Interviewer: The target is the minor curlin subunit: MGQVGTDNSARVRQEGSKLLSVISQEGGNNRAKVDQAGNYNFAYIEQTGNANDASISQSAYGNSAAIIQKGSGNKANITQYGTQKTAVVVQKQSHMAIRVTQR

The starting antibody Fv, numbered sequentially along each chain, is: VH: QVQLQQSGAELARPGASVKLSCKATGYMFLFDFIQWVKQRPGQGMEWIGAIIPAFGYTRYTQKFKGKATLTADKSSSTAFMQLRSLASEDSAVYYCARQNYFDPNNSIAYWGQGTTLTVSS VL: QAVVTQESALTTSPGETVTLTCRSSTGAVTDDDDANWVQEKPDHLFTGLIGGTSNRSPGVPARFSGSLIGDKAALTITGAQTEDEAIYFCALSFNYRLVFGGGTKLTVL

Modelled complex:
């Protein structure tokens, strides 16, 4: 039985200016998606483990979001519609799920 | 109120290393850039680099790659700059500053008081 | 590598309007360059005045305004005061890297 590959996926879409996204994936079958529109938005995703799913969607401007997942099968979604919002999600166990929406 | 408190003056020999500190109070340290700037007497400002402390994300001017290393300690809200292989041209005042980069204002509003480094033979 | 150029010195009088400029070697300055203005007073007292071209930092007097004029960033002091005598630095951002100008010494007589 050979070693299973990492098979991580990351997708970043940016429409606007002064948008920063940082994605760090360690382990296998982790999925990260960042959709940034507007200006001056920052997104950070850190996944350590397996089968974690993270999604950040930002619009308008001045928003900061971070998702940190350490475990397996975690799911997190941050959506920021307003301006100058900050959201941080930390999942250090497994099979946790959370959705954060800021207007 | 936002404050940046820098470490005290340093006297060093050529070839040594020094680690300068910048402690932040009065705001959430983790998500803004901490900028590092060099100023020699009678000269302008020279940008060294910046760090986002939460993630260790750094950018440097090409001249300072290999010379400067930026780190941060999240638990103490302190940013650090290590300068290695010190030479006389490294004698300067070094500033840390907070930039509200992810804010439409995005000003470099708050500055530390500076740390004077003297490299003498 | 980008070079940011400022007037080396300007002189004004109390009550006058003075404009400092900031030029980029890479082309016209735009809002994407995040023009910043920083004031240095004696004893290394640094204060950020303007960020994002035109946005005043908290507590900065309204006489300080930032703009784009032609192909340059500009800091305008409307009704200069004697305490405005200082060195003013412009900084532009290129791919998350800052470049400072040489600074303008403003004298208020």
């Amino acid at each position: 039985m050979g070693q299973v590959g990492t098979d991580n996926s990351a997708r970043v879409r940016q429409e606007g200016s002064k948008l920063l996204s940082v994605i760090s994936q360690e382990g296998g079958n982790n999925r990260a998606k960042v959709d940034q529109a507007g200006n001056y938005n920052f997104a950070y995703i850190e996944q350590t483990g397996n089968a974690n799913d993270a999604s950040i969607s930002q619009s308008a401007y001045g928003n900061s979001a971070a998702i940190i997942q350490k475990g397996s099968g975690n799911k997190a979604n941050i959506t920021q519609y307003g301006t100058q919002k900050t959201a941080v999600v930390v999942q250090k166990q497994s099979h946790m799920a959370i959705r954060v929406t800021q207007r | 109120q936002v404050q940046l408190q820098q470490s005290g003056a340093e006297l060093a020999r050529p070839g040594a290393s020094v680690k300068l500190s910048c402690k932040a109070t009065g705001y959430m340290f983790l998500f803004d850039f901490i900028q590092w700037v060099k100023q020699r007497p009678g000269q302008g400002m020279e940008w060294i680099g910046a760090i986002i402390p939460a993630f260790g994300y750094t950018r440097y001017t090409q001249k300072f790659k290999g010379k400067a290393t930026l780190t941060a300690d999240k638990s103490s809200s302190t940013a650090f700059m290590q300068l290695r292989s010190l030479a006389s041209e490294d004698s300067a005042v070094y500033y840390c500053a907070r930039q509200n980069y992810f804010d439409p204002n995005n000003s470099i509003a708050y500055w530390g008081q500076g740390t004077t480094l003297t490299v003498s033979s | 590598q980008a070079v940011v150029t400022q007037e080396s010195a300007l002189t004004t009088s109390p009550g006058e309007t003075v404009t400092l400029t900031c030029r980029s070697s890479t082309g016209a300055v735009t809002d994407d360059d995040d023009a910043n203005w920083v004031q240095e007073k004696p004893d290394h007292l640094f204060t950020g005045l303007i960020g994002g071209t035109s946005n005043r930092s908290p507590g900065v007097p309204a006489r300080f305004s930032g703009s784009l004029i032609g192909d340059k960033a500009a800091l305008t002091i409307t009704g200069a005061q004697t305490e405005d005598e200082a060195i003013y630095f412009c900084a532009l951002s290129f791919n998350y890297r800052l470049v400072f100008g040489g600074g303008t010494k403003l004298t208020v007589l």

Designer: Every structure and binding outcome here is a computer prediction, not a measurement.

Interviewer: How does heavy-chain Y101L+D103G affect binding strength?

Designer: Predicted binding strength decreases, so the starting design remains our reference, the best so far. In its CDR-H3, Y101 only grazes target K18 and Y40, while D103 hydrogen-bonds to target Q84. Glycine has no side chain to offer such a bond, but the new design has no reliable pose, and neither swap can be blamed alone.

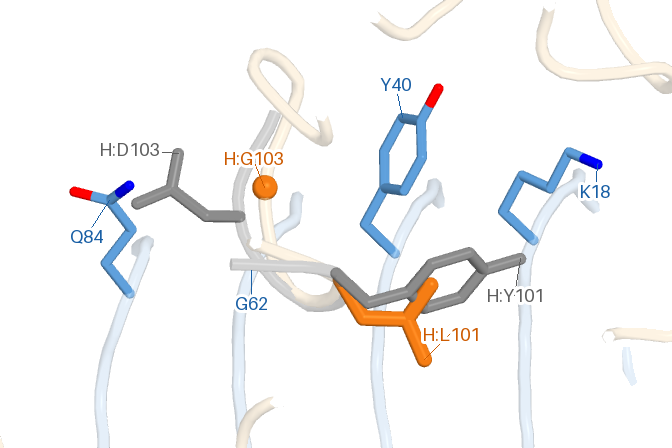
Heavy-chain Y101L+D103G, with old side chains gray, new ones orange, and target K18, Y40, G62 and Q84 blue. The close-ups each come from a single predicted structure, whose polar contacts are dashed; the text goes by what most predictions agree on, which may be fewer bonds.

Interviewer: True or false: heavy-chain F102Y + light-chain S93R makes a weaker binder.

Designer: False; predicted binding barely shifts, and the reference stays. In CDR-H3, F102 rests against target L20, Y40 and F42, whereas the more polar tyrosine meets target S64. Heavy-chain F31 and F55 gain contacts, but others go, including the bond to target Q84, so the changes may cancel. In CDR-L3, S93 skims target K18, and arginine finds no lasting partner.

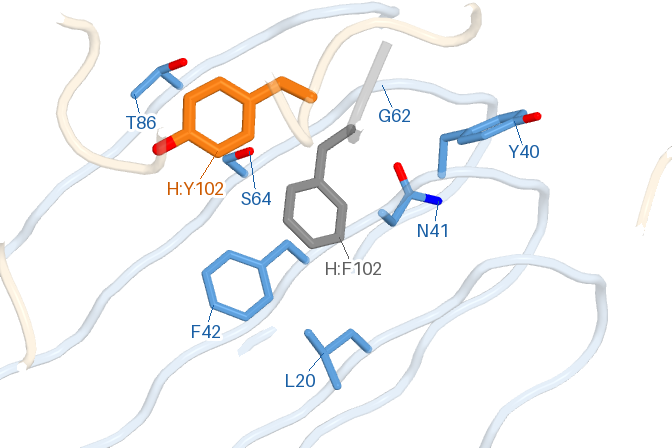
Heavy-chain F102Y among target L20, Y40, F42 and S64.

Interviewer: Evaluate the effect of heavy-chain F33W on affinity.

Designer: There is no discernible effect on predicted affinity, so it isn't kept. This CDR-H1 phenylalanine makes no consistent target contact, and the larger tryptophan only brushes target L20, probably too lightly to matter.

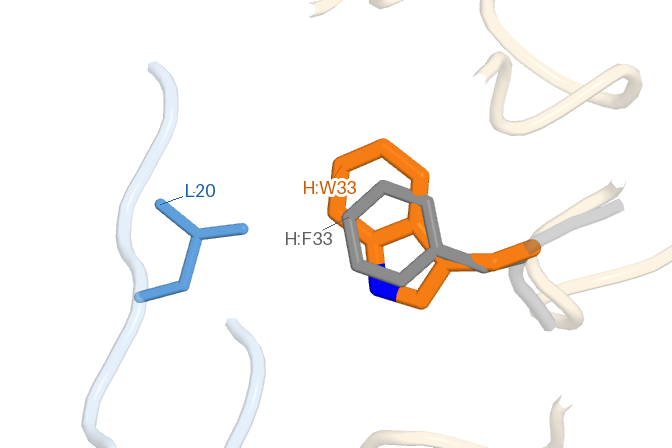
Heavy-chain F33W beside target L20.

Interviewer: Can heavy-chain Y57L out-bind the reference?

Designer: No, it is predicted to fall short. Y57, in CDR-H2, lies against target L20 and V22, hydrophobic residues on a strand. With leucine, the complex cannot be placed with confidence. Leucine is hydrophobic too, so I infer that this patch favors the reach or flat face of the ring.

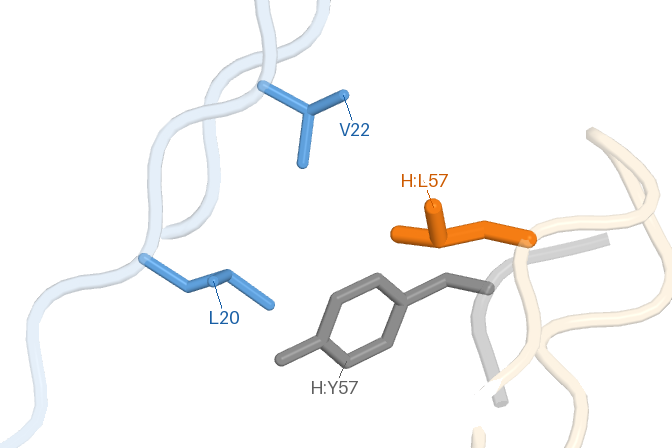
Heavy-chain Y57L with target L20 and V22.

Interviewer: What does heavy-chain F31V + light-chain Y96W do to binding?

Designer: Nothing notable; modelled binding holds steady, and neither swap is kept. In CDR-H1, F31 touches target V88, while valine meets target F42 and S64. In CDR-L3, Y96 hydrogen-bonds to the backbone of target L19 and leans on L20. Tryptophan loses that bond but spreads over target K18, L19 and L20, perhaps compensating with its broader ring.

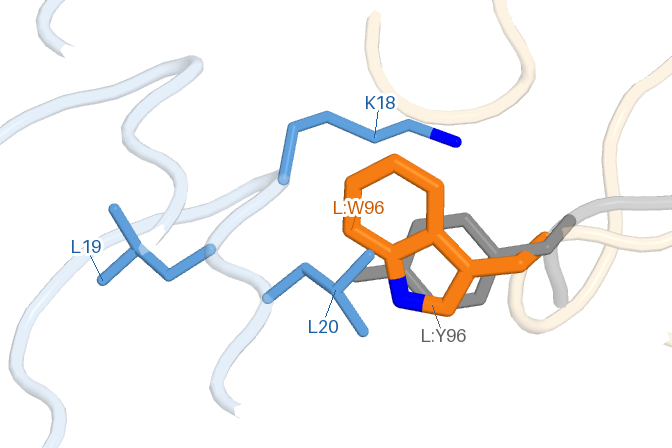
Light-chain Y96W with target K18, L19 and L20.

Interviewer: Identify the impact of heavy-chain Y57I+Y101I on binding strength.

Designer: Computed binding strength decreases. The swaps remove the ring covering target L20 and V22 and the one skimming target K18 and Y40, and no dependable pose emerges. The earlier leucine result makes heavy-chain position 57 a suspect, though this pair doesn't isolate it.

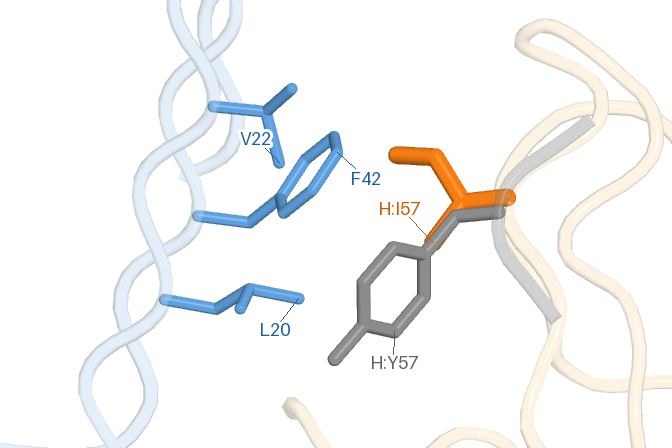
Heavy-chain Y57I near target L20, V22 and F42.

Interviewer: True or false: heavy-chain F31L+P104S weakens the binder.

Designer: True, it is predicted to become weaker. In the reference, F31 contacts target V88, and P104 in CDR-H3 sits against target Y61. The new arrangement is too uncertain to read. Serine may give up packing or loosen the loop, but the leucine could also contribute.

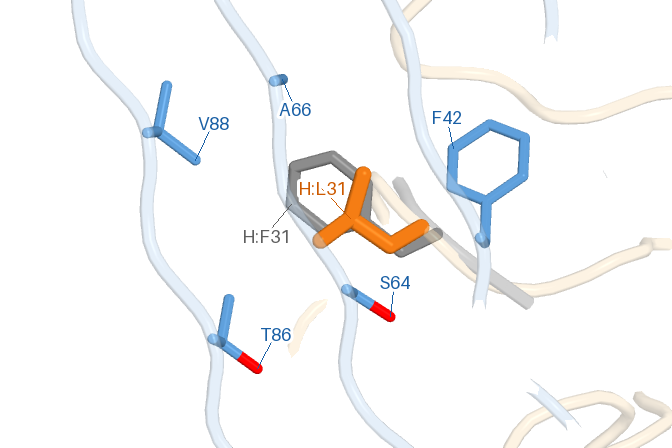
Heavy-chain F31L among target F42, S64, A66, T86 and V88.

Interviewer: What is the effect of heavy-chain F102I on affinity?

Designer: Expected affinity is about the same, so the reference stands. The ring's packing against target L20, Y40 and F42 gives way to glancing contacts with Y40, G62 and S64. Heavy-chain F31 gains target A66 and heavy-chain F55 trades target F42 for I68, while heavy-chain Y57 and D103 lose target L20 and Q84, respectively. As with tyrosine here, the interface seems to compensate by shifting.

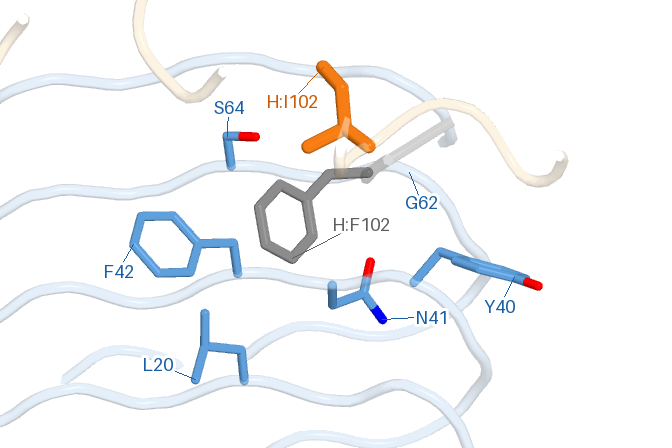
Heavy-chain F102I with target L20, Y40, F42, G62 and S64.

Interviewer: Can light-chain Y96N bind more tightly than the reference?

Designer: No, it falls short in the prediction, with no trustworthy pose. Asparagine can form hydrogen bonds, but it is probably too short to reach the backbone of target L19 and cover L20 as tyrosine does. Since the design with tryptophan held level, a large ring may matter more than the bond.

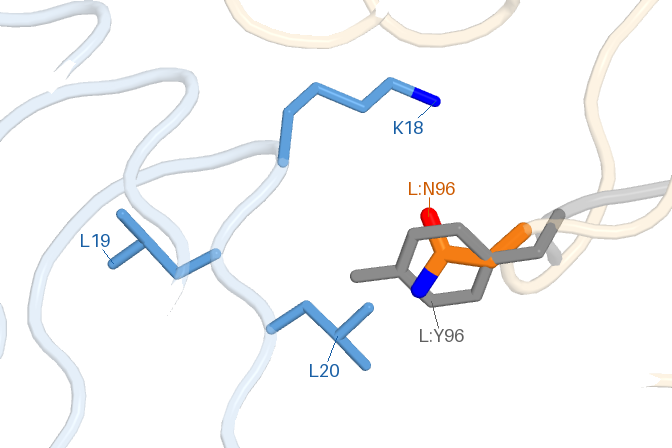
Light-chain Y96N beside target K18, L19 and L20.

Interviewer: What does heavy-chain F55M do to binding?

Designer: It weakens predicted binding. F55, in CDR-H2, lies across target F42, Y44 and A66, all on strands. The methionine design settles into no convincing position, so I can only infer that a flexible chain suits this aromatic patch less well than a rigid ring.

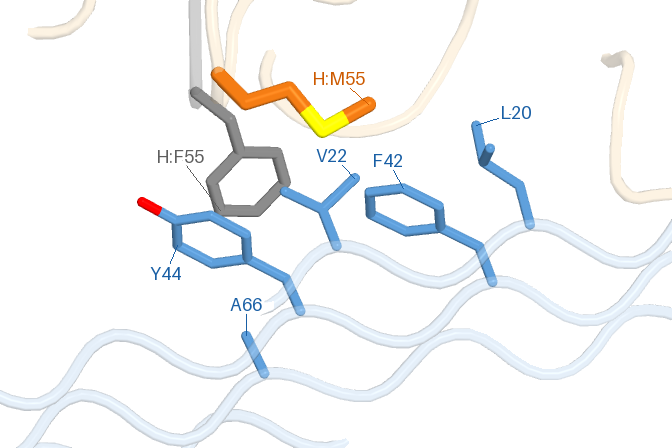
Heavy-chain F55M near target F42, Y44 and A66.

Interviewer: How does heavy-chain D103T change binding strength?

Designer: Predicted binding strength increases, and this design becomes the reference. Threonine keeps aspartate's hydrogen bond to target Q84, while a backbone hydrogen bond with target K18 passes from light-chain D32 to D31. Those contacts don't explain the gain. Possibly a neutral side chain costs less to withdraw from water than a charged one.

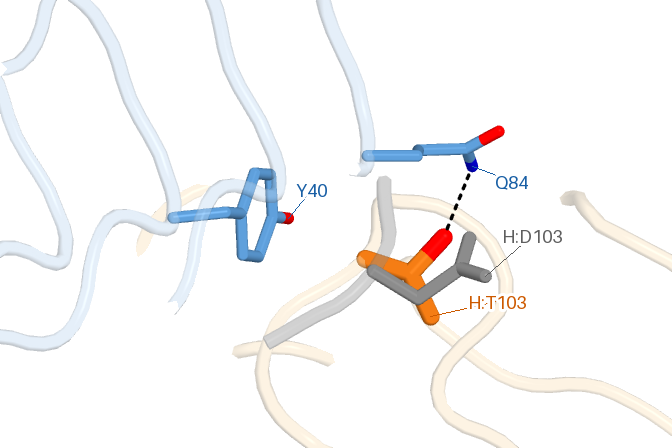
Heavy-chain D103T with target Y40 and Q84.

Interviewer: True or false: adding heavy-chain Y101P makes a weaker binder.

Designer: False, it is predicted to be far stronger, and the swap joins D103T in the reference. Tyrosine only grazes target K18 and Y40, and proline merely brushes Y40. The larger changes lie elsewhere: heavy-chain F31 gains target A65 and A66, and heavy-chain F55 moves from target F42 to I68. Heavy-chain Y57 and F102 let go of target L20 and Y40, respectively.

Similar shifts brought no benefit in earlier designs, so contacts alone don't account for this. Proline may hold CDR-H3 in a favorable shape by restricting its backbone, which leucine and isoleucine would not do to the same degree.

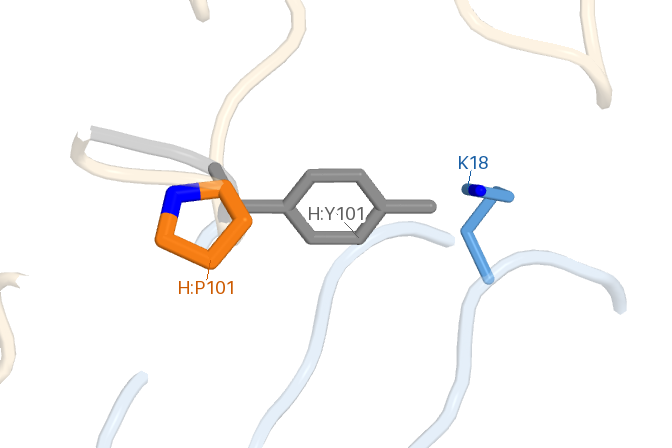
Heavy-chain Y101P with target K18.

Interviewer: Evaluate heavy-chain F55G + light-chain D34E for affinity.

Designer: Modelled affinity decreases, so both are dropped. F55 now covers target Y44, A66 and I68, whereas glycine scarcely reaches V22 and Y44, although heavy-chain A54 moves onto target F42 and Y44. In CDR-L1, glutamate preserves D34's salt bridge to target K18 and hydrogen bond to Y40, but loses its packing against Y40. Light-chain Y96 also loses target L20 and its bond to the K18 backbone. I suspect the missing ring, given the methionine result, but either swap may contribute.

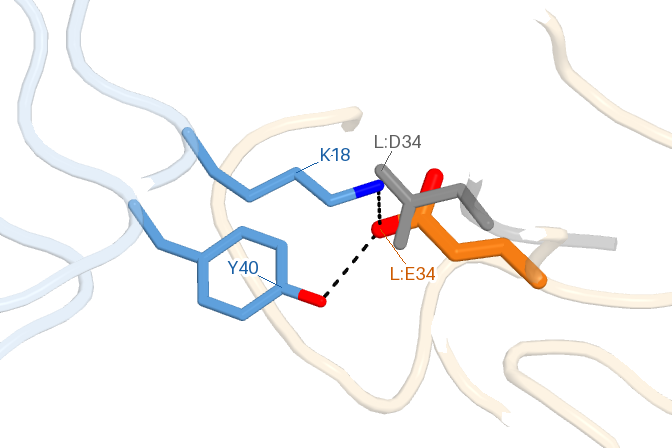
Light-chain D34E beside target K18 and Y40.

Interviewer: Can heavy-chain P53I+P104R out-bind the reference?

Designer: Yes, it is predicted to, and both swaps enter the reference. Position 53, in CDR-H2, has no stable target contact before or after. P104 rests against target Y40 and Y61; arginine keeps the Y40 packing, which suits its long side chain, and makes a backbone hydrogen bond with Y61. Heavy-chain T103 also gains a hydrogen bond to target Y61. These bonds plausibly help, though isoleucine could be acting indirectly.

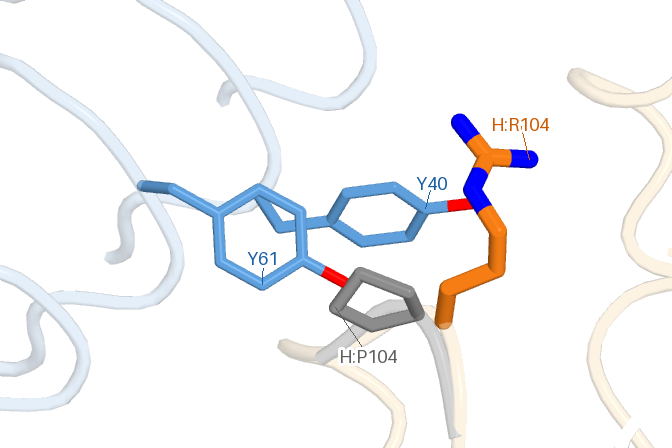
Heavy-chain P104R with target Y40 and Y61.

Interviewer: What does heavy-chain F33W do to binding in this reference?

Designer: Nothing notable; computed binding holds steady, and the swap is left out. Phenylalanine still lacks a steady partner, while tryptophan now presses against target L20, and heavy-chain F29 picks up target T86. The contacts don't reveal why this extra packing brings no gain.

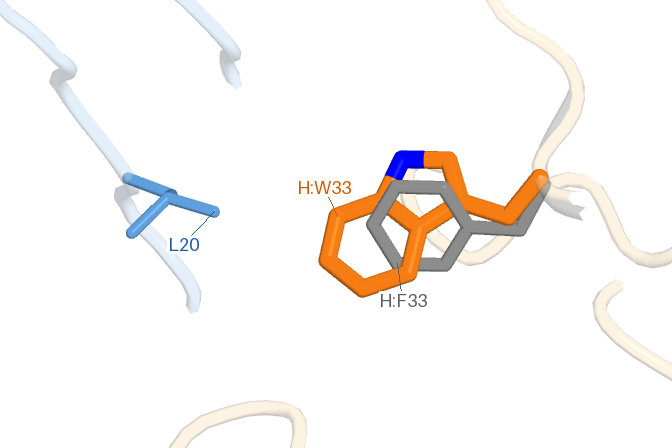
Heavy-chain F33W near target L20.

Interviewer: Which design is best overall?

Designer: It is heavy-chain P53I+Y101P+D103T+P104R with the light chain unchanged. It has a confidently modelled interface and is predicted to bind far better than the start: VH: QVQLQQSGAELARPGASVKLSCKATGYMFLFDFIQWVKQRPGQGMEWIGAIIIAFGYTRYTQKFKGKATLTADKSSSTAFMQLRSLASEDSAVYYCARQNPFTRNNSIAYWGQGTTLTVSS VL: QAVVTQESALTTSPGETVTLTCRSSTGAVTDDDDANWVQEKPDHLFTGLIGGTSNRSPGVPARFSGSLIGDKAALTITGAQTEDEAIYFCALSFNYRLVFGGGTKLTVL

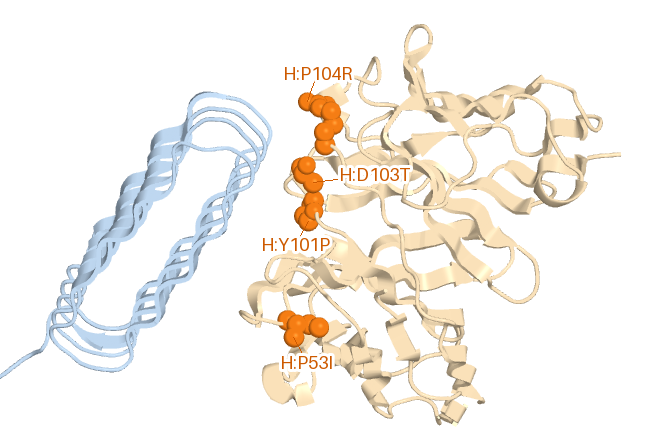
The whole final complex, with the target pale blue, the binder pale orange, and heavy-chain P53I+Y101P+D103T+P104R as orange spheres.

Interviewer: What does this target want from a binder?

Designer: The predictions favor hydrophobic, mostly aromatic side chains over its strands. Heavy-chain F55 covers target Y44, A66, I68 and V88, and heavy-chain Y57 covers target V22 and Y44. Heavy-chain F31, I52 and F102 gather around target F42, with some tolerance for swaps at 31 and 102.

Along the target's loops, they favor polar partners. The acidic light-chain D34 engages target K18 and Y40, and a large ring at light-chain 96 lies over target K18 and L20. A neutral threonine at heavy-chain 103 hydrogen-bonds to target Y61 and Q84, and heavy-chain R104, introduced alongside I53, meets target Y40 and Y61. Proline is strongly favored at heavy-chain 101, probably for loop shape.

The predictions argue against replacing the rings at heavy-chain 55 and 57 or light-chain 96 with smaller, nonaromatic side chains, and they show no reward for extra bulk at heavy-chain 33.